Shaping an antibody against a DUF448 protein

The binder covers a mostly helical surface, mixing charged and hydrophobic side chains, on a DUF448 domain-containing protein from a Clostridiales bacterium. All structures and binding outcomes here come from computation, not experiment.

The target sequence, possibly a single domain, is: MKSNKQPTRTCIACKQQNDKKNLLRIVKTEDGAVLDKTGKSNGRGAYICNDIKCIEKCIKSKALNRAFSTNIQPNVYEKLKEDFLAGNNQ

The starting antibody Fv is: VH: EVQLVESGGGLIQPGGSLRLSCVVSGFTDPPYYVSWIRQAPGKGLEWVSVIFLRGPPRYADSVKGRFTISRDSSQNTLYLQMNSLRAEDTAVYYCARIVFSSGAWGQGTLVTVSS VL: DIQMTQSPSPLSASVGDRVTITCQASQDISESLNWYQQKPGKAPKLLIHDATSLQAGVPSRFSGSGSGTDFTFTISSLQPEDIATYYCQQNGYLPLTFGGGTKVEIK

The predicted pose of the binder on its target:
């Protein structure tokens, strides 16, 4: 019996495709963006590799501005790195 | 400009408790992203704990279960509650923002754990 | 945990010498590396963040390079006020970890 294909998404930082389950989801909020640990939060989502290289590239290139078609303030990117650090060790 | 000031260090016997304070100023948000770092006399720097905006605080294995980081956002103050102190906890304790480019450090407070 | 191996330690040099300190991470940390200067009795001071970025107000004789696992800190022309201990520190993963330090002395 063939297994079902896993959905794939493109990392907004490195532009490579991966299975959705292997990516971090960032959801746009009214006040900016946050890491969506459940994968089920309402709102427009963007995906990024669970890797410091992609997190740093996202911050440096401001990839969320393009992904959400809006100006994302610098403190949101700082909070993104905090969320990455907090989640990466849990 | 972010400024951090530690206090609460002193001499304590093994098994005792101390609470360190870190008063943060020049920060427009609640004092997130602050770590406690310690330096034993004549030794290098060791990360101890960090407090986040979201998610649980994190601790070095050497202090896990004995130390608790917390904040009082009404006074922009962070605390490190240190219980079951050991001689190897003797150090200057700094609060600092070291995850971001701000690089702000306090001047440190000395904790001496000795009989 | 990410081990940060720093060398040399200690280091003696003359005023005007080019000083090079290296730091090696036990796994890839991208550019998530800081360099600090610490003088006796003082808190560490951030000189370089994200491997290569010089903090405001830090003299241009200080520089950093590298990415991944191998990083270099350079003082292009050592000055008497540069007597200090220098630390690298990674901030890509918890626990945040520091190199062992390099004490720089003027001979």
């Amino acid at each position: 019996m063939k297994s079902n294909k896993q959905p794939t998404r493109t990392c907004i930082a490195c532009k490579q495709q991966n299975d959705k389950k292997n990516l971090l989801r960032i959801v746009k909020t009214e006040d900016g963006a946050v890491l969506d640990k459940t994968g089920k939060s309402n709102g427009r989502g963007a995906y990024i590799c669970n890797d410091i290289k992609c997190i740093e590239k996202c911050i440096k290139s401001k990839a969320l501005n393009r992904a959400f078609s809006t100006n994302i303030q610098p403190n949101v990117y700082e909070k993104l790195k905090e969320d990455f650090l907090a989640g990466n060790n849990q | 400009e972010v400024q951090l000031v530690e206090s609460g260090g002193g001499l304590i016997q093994p098994g005792g408790s101390l609470r360190l304070s870190c008063v943060v100023s020049g920060f427009t948000d609640p004092p997130y992203y602050v770590s406690w770092i310690r330096q034993a006399p004549g030794k290098g720097l060791e990360w101890v704990s960090v407090i986040f905006l979201r998610g649980p605080p994190r601790y070095a294995d050497s202090v896990k279960g004995r130390f608790t980081i917390s904040r009082d956002s009404s006074q922009n103050t962070l605390y490190l509650q240190m219980n079951s102190l050991r001689a190897e906890d003797t150090a200057v304790y700094y609060c600092a923002r070291i995850v971001f480019s701000s690089g702000a450090w306090g001047q440190g407070t000395l904790v001496t754990v000795s009989s | 945990d990410i081990q940060m191996t720093q060398s040399p330690s200690p280091l003696s040099a003359s005023v005007g010498d080019r000083v090079t300190i290296t730091c090696q991470a036990s796994q890839d940390i991208s550019e998530s590396l800081n360099w600090y200067q610490q003088k006796p009795g003082k808190a560490p001071k951030l000189l370089i963040h994200d491997a290569t970025s010089l903090q405001a107000g830090v003299p241009s004789r200080f520089s950093g390079s590298g990415s991944g696992t191998d990083f270099t800190f350079t003082i292009s022309s050592l000055q008497p006020e540069d007597i200090a201990t220098y630390y690298c520190q990674q901030n890509g993963y918890l626990p945040l970890t520091f190199g062992g330090g390099t004490k720089v002395e003027i001979k």

Residues are numbered sequentially along each chain, not by an antibody scheme. Binder residues are marked heavy or light, and all others belong to the target. Each variant is built on and compared with the working design, which begins as the starting Fv and changes only where stated.

1. Heavy Leu53, in CDR-H2, rests against Lys79 and makes a backbone hydrogen bond to Glu82, while heavy Arg54 forms a salt bridge with Asp83. Is changing heavy Leu53 to Phe and heavy Arg54 to Lys an improvement or a regression? Prediction: neither; it performs on par. The phenylalanine finds no lasting partner and the lysine only grazes Ala86. The old contacts may be dispensable, or offset by gains such as a hydrogen bond from light Ser32 to Lys81.

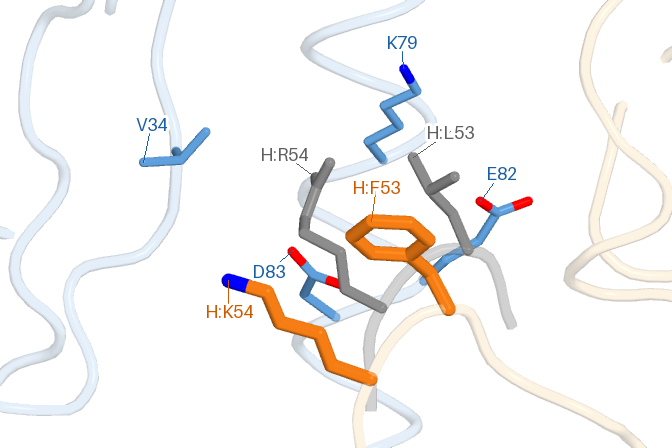
Heavy Leu53 to Phe and heavy Arg54 to Lys beside Lys79, Glu82 and Asp83, with old side chains gray, new ones orange and target residues blue. Throughout, dashed lines are the polar contacts of just the one model drawn; the text goes by what most predictions agree on, which may be fewer bonds.

2. Heavy Arg58 hydrogen-bonds to the Ala86 backbone and touches Asn89, and heavy Phe100, in CDR-H3, lies against Glu78. Does changing heavy Arg58 to Lys and heavy Phe100 to Leu give the target a stronger partner? Prediction: yes, a stronger partner, and this becomes the working design. The lysine only brushes Ala86 and Asn89, but the leucine nestles among Ile59, Tyr77, Glu78 and Lys81. A branched side chain may fit there better than a flat ring, though this pair cannot assign credit.

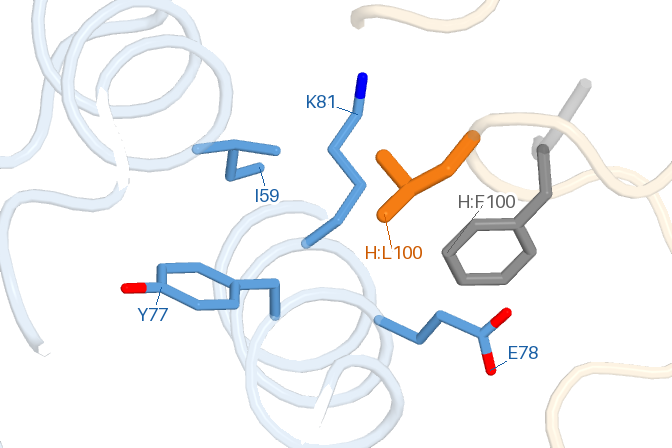
Heavy Phe100 to Leu among Ile59, Tyr77, Glu78 and Lys81.

3. Heavy Arg54 now only skims Leu35 and Glu82, while light Asp28, in CDR-L1, forms a salt bridge with Lys53. How does changing heavy Arg54 to Met and light Asp28 to Tyr alter recognition? Prediction: recognition worsens. The methionine makes no stable contact, and the tyrosine leans on Ile52. Losing the charge pair with Lys53 is a plausible cause, but neither change is tested alone.

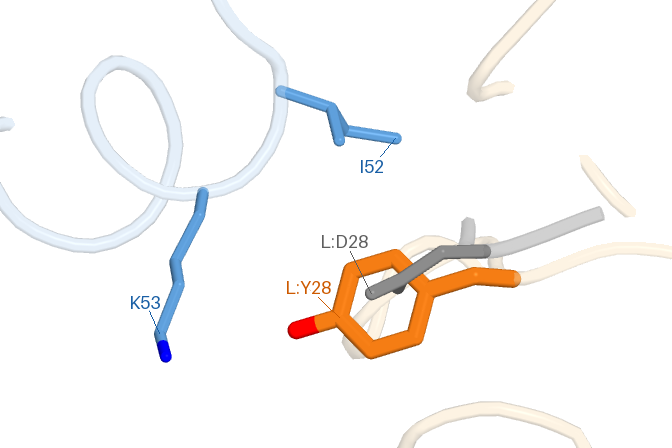
Light Asp28 to Tyr beside Ile52 and Lys53.

4. Heavy Leu53 bonds to Glu82 through its backbone. If we change heavy Leu53 to Lys, do we lose affinity? Prediction: yes, affinity falls. The new positive charge sits close to Lys79 and probably repels it. The salt bridge from heavy Arg97 to Glu78 also disappears.

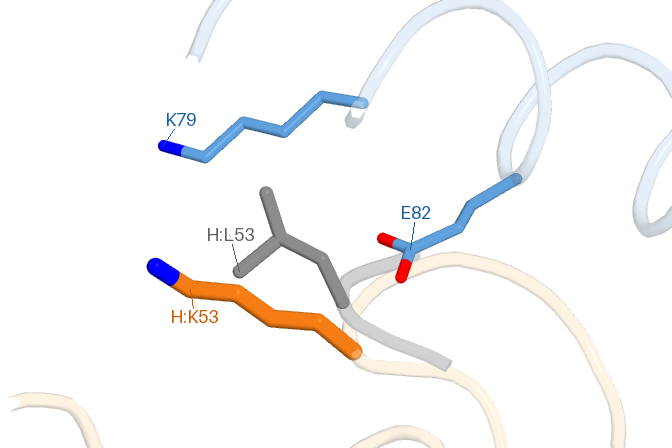
Heavy Leu53 to Lys near Lys79 and Glu82.

5. Heavy Phe52 lies against Glu82 and Ala86, and light Tyr93, in CDR-L3, against Ile52 and Asn88. Does changing heavy Phe52 to Tyr and light Tyr93 to Phe bring about stronger binding? Prediction: no, binding weakens greatly. One ring gains a hydroxyl and slips off Glu82, while the other loses a hydroxyl and keeps its partners. Such small contact shifts do not explain so large a drop, and either change could be responsible.

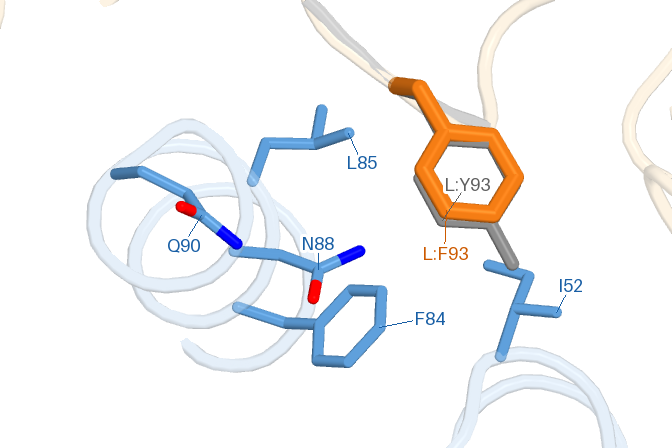
Light Tyr93 to Phe with Ile52, Phe84, Leu85 and Asn88.

6. Heavy Arg54 has only glancing contact with Leu35 and Glu82. Is heavy Arg54 to Lys, by itself, an improvement or a regression? Prediction: neither; the two are level. The lysine keeps the charge but settles on no target residue, suggesting that the arginine contributes little.

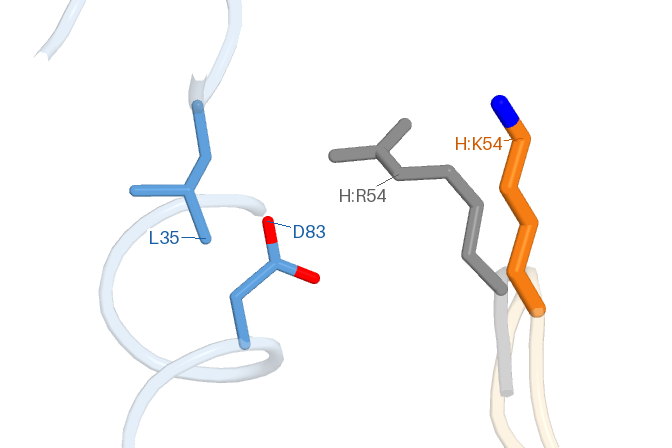
Heavy Arg54 to Lys near Leu35 and Asp83.

7. Heavy Tyr33, in CDR-H1, covers Glu82 and Leu85, and light Gly92 lightly meets Ile52, Phe84 and Leu85. Does changing heavy Tyr33 to Gln and light Gly92 to Ala give the target a stronger partner? Prediction: no, a weaker one. The glutamine keeps Glu82 but loses Leu85, the alanine presses on Ile52, and heavy Leu100 leaves Tyr77. Either the missing ring or crowding by the added methyl group could be the cost.

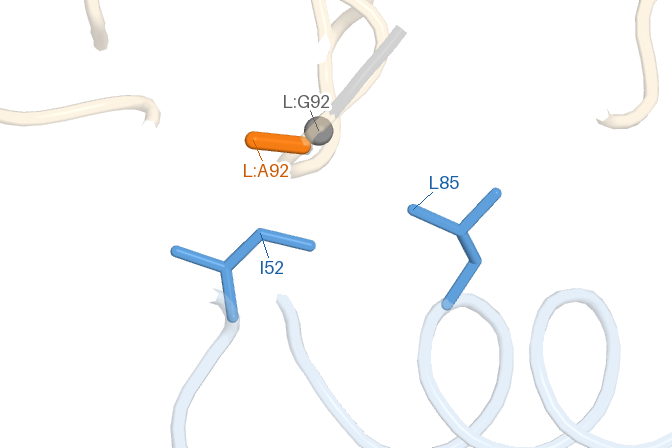
Light Gly92 to Ala beside Ile52 and Leu85.

8. Heavy Leu53 still has its backbone hydrogen bond to Glu82. How does heavy Leu53 to Ser alter recognition? Prediction: recognition improves, and this becomes the working design. The serine merely grazes Glu82, so the contacts do not explain the gain. A small, neutral, polar residue may be more comfortable at this charged edge.

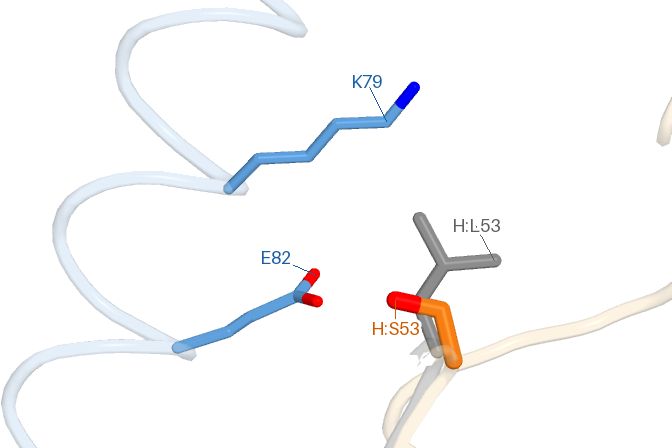
Heavy Leu53 to Ser near Lys79 and Glu82.

9. Heavy Leu100 sits among Ile59, Tyr77, Glu78 and Lys81, while light Leu94 touches Leu85 and shares a backbone hydrogen bond with Gln90. If we change heavy Leu100 to Tyr and light Leu94 to Tyr, do we lose affinity? Prediction: yes, it falls steeply. Heavy Tyr100 retains only Ile59 and Glu78. Light Tyr94 stays on Leu85 and bonds to Glu82, but loses Gln90. One or both rings may be too bulky.

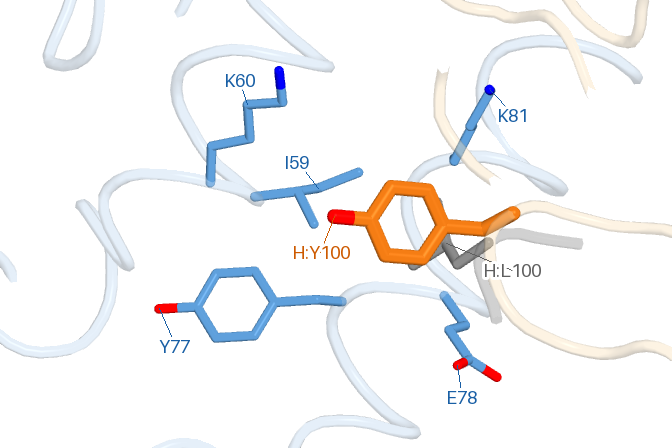
Heavy Leu100 to Tyr with Ile59, Tyr77, Glu78 and Lys81.

10. Heavy Leu100 reaches Ile59 and Tyr77 as well as Glu78 and Lys81. Does reverting heavy Leu100 to Phe bring about stronger binding? Prediction: no, binding weakens sharply. The ring lies along Glu78, Lys81 and Glu82, away from hydrophobic Ile59 and Tyr77. This lone change suggests that leucine's fit drives the gain in variant 2.

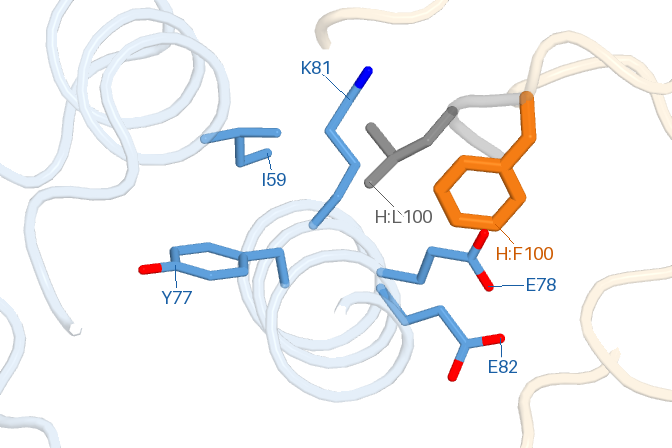
Heavy Leu100 to Phe with Ile59, Tyr77, Glu78, Lys81 and Glu82.

11. In the current working design, heavy Arg54 hydrogen-bonds to the Leu35 backbone and forms a salt bridge with Asp83. Is heavy Arg54 to Asp an improvement or a regression? Prediction: neither; it performs on par. The aspartate pairs with Lys37 and Lys79 but sits near the like charge of Asp83. With both signs nearby, the position seems indifferent to charge.

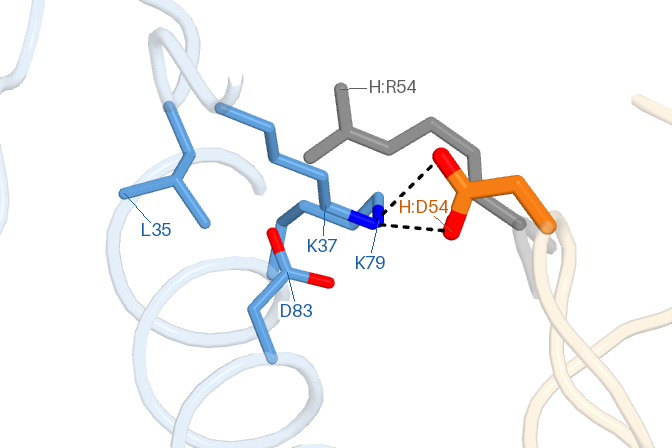
Heavy Arg54 to Asp among Leu35, Lys37, Lys79 and Asp83.

12. Heavy Leu100 occupies its niche by Ile59 and Tyr77, while heavy Gly103 has no regular target partner. Does changing heavy Leu100 to Phe and heavy Gly103 to Tyr give the target a stronger partner? Prediction: no, a weaker one. The phenylalanine touches only Glu78, and the tyrosine does not engage the target. The lost leucine contacts again offer the likeliest reason.

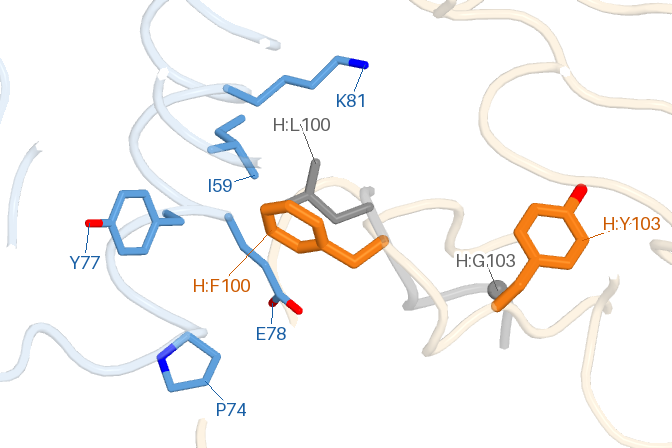
Heavy Leu100 to Phe and heavy Gly103 to Tyr, with Ile59, Tyr77, Glu78 and Lys81.

13. Light Glu31 forms a salt bridge with Lys60 and a backbone hydrogen bond to Glu56, whose negative charge lies near its own. How does light Glu31 to Lys alter recognition? Prediction: recognition is essentially unchanged. The backbone bond survives, while the attraction and the repulsion both vanish, perhaps cancelling out.

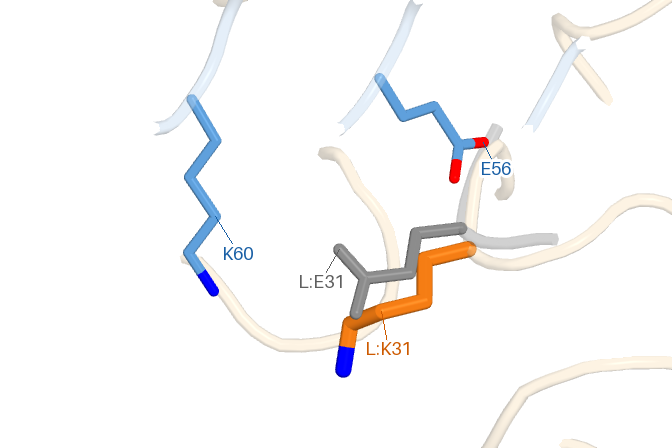
Light Glu31 to Lys beside Glu56 and Lys60.

14. Heavy Leu100 contacts Ile59, Tyr77, Glu78 and Lys81. If we change heavy Leu100 to His, do we lose affinity? Prediction: yes, by a wide margin. The histidine holds only Glu78. This ring is smaller than the others but more polar, so shape and hydrophobicity probably matter as well as size.

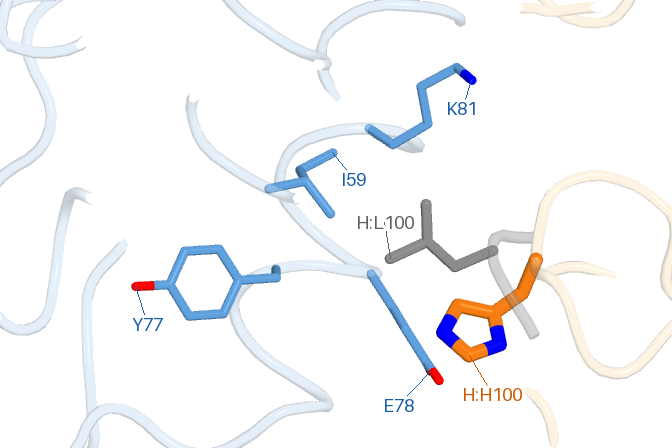
Heavy Leu100 to His with Ile59, Tyr77, Glu78 and Lys81.

15. Light Ser32 hydrogen-bonds to Glu56 and Lys81. Does light Ser32 to Thr bring about stronger binding? Prediction: no; binding matches the working design. The threonine rests against Ile52 and Glu56 instead, and light Ser30 and light Glu31 also lose their bonds to Glu56. The new packing may compensate, or these bonds may be worth little.

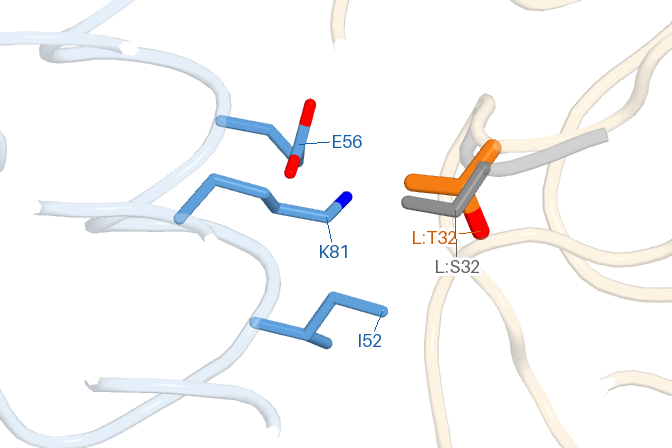
Light Ser32 to Thr with Ile52, Glu56 and Lys81.

16. Heavy Arg54 links to Asp83 and the Leu35 backbone. Is heavy Arg54 to His an improvement or a regression? Prediction: neither; it comes out about even. The histidine gives up both links and lies against Lys37, further evidence of a tolerant position.

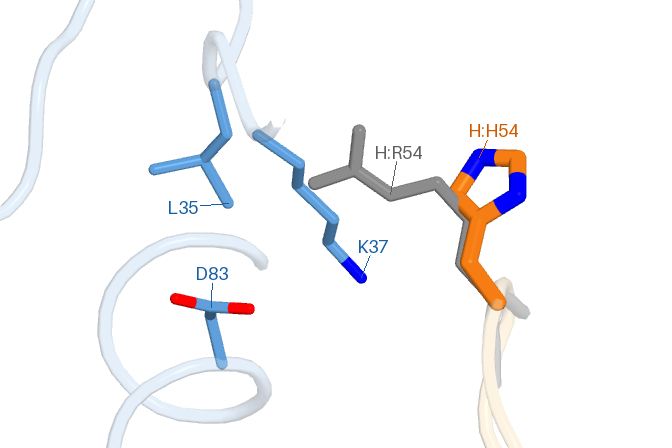
Heavy Arg54 to His near Leu35, Lys37 and Asp83.

17. Heavy Arg54 engages Leu35 and Asp83, and light Leu94 meets Leu85 and the Gln90 backbone. Does changing heavy Arg54 to Asp and light Leu94 to Ile give the target a stronger partner? Prediction: no, an equivalent one. The aspartate again pairs with Lys37 and Lys79, and the isoleucine keeps Leu85 but releases Gln90. That backbone bond therefore looks optional.

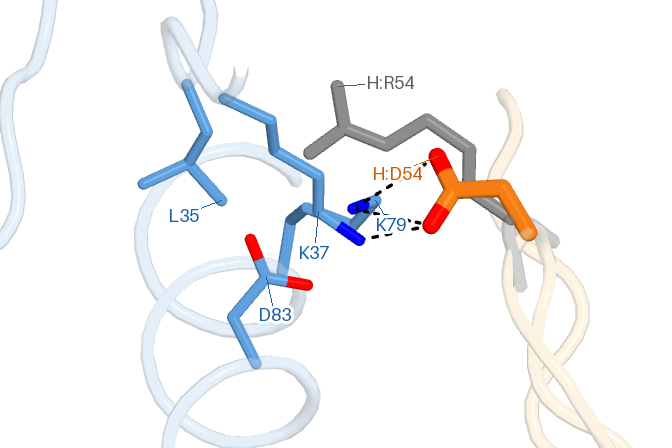
Heavy Arg54 to Asp with Leu35, Lys37, Lys79 and Asp83.

The best design overall is variant 8, carrying heavy Leu53 to Ser, heavy Arg58 to Lys and heavy Phe100 to Leu. It has a confidently modelled interface and is predicted to bind far better than the start.

Its sequence is: VH: EVQLVESGGGLIQPGGSLRLSCVVSGFTDPPYYVSWIRQAPGKGLEWVSVIFSRGPPKYADSVKGRFTISRDSSQNTLYLQMNSLRAEDTAVYYCARIVLSSGAWGQGTLVTVSS VL: DIQMTQSPSPLSASVGDRVTITCQASQDISESLNWYQQKPGKAPKLLIHDATSLQAGVPSRFSGSGSGTDFTFTISSLQPEDIATYYCQQNGYLPLTFGGGTKVEIK

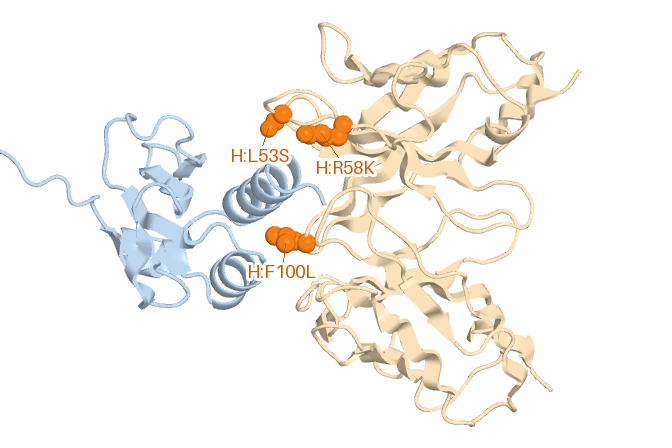
The final complex, with the target pale blue, the binder pale orange and side chains that differ from the start as orange spheres.

What does this target want? Above all, the predictions favor a branched hydrophobic side chain, leucine, at heavy 100, reaching Ile59 and Tyr77 beside Glu78 and Lys81. Every ring tried there fares worse. At heavy 53 they favor small, neutral serine and disfavor a positive charge near Lys79.

Around these, the modelled interface rests on heavy Tyr32, heavy Tyr33, heavy Arg97 and heavy Val99 along the helix from Glu78 to Leu85, an aliphatic residue at light 94 against Leu85, and CDR-L1 around Ile52 and Glu56. The predictions also favor keeping heavy Tyr33, heavy Phe52, light Asp28, light Gly92 and light Tyr93, though each is changed only in a pair. Heavy 54 accepts either charge, and light 31 and light 32 tolerate the changes tried. On this surface, they favor a close hydrophobic fit over added bulk or rearranged salt bridges.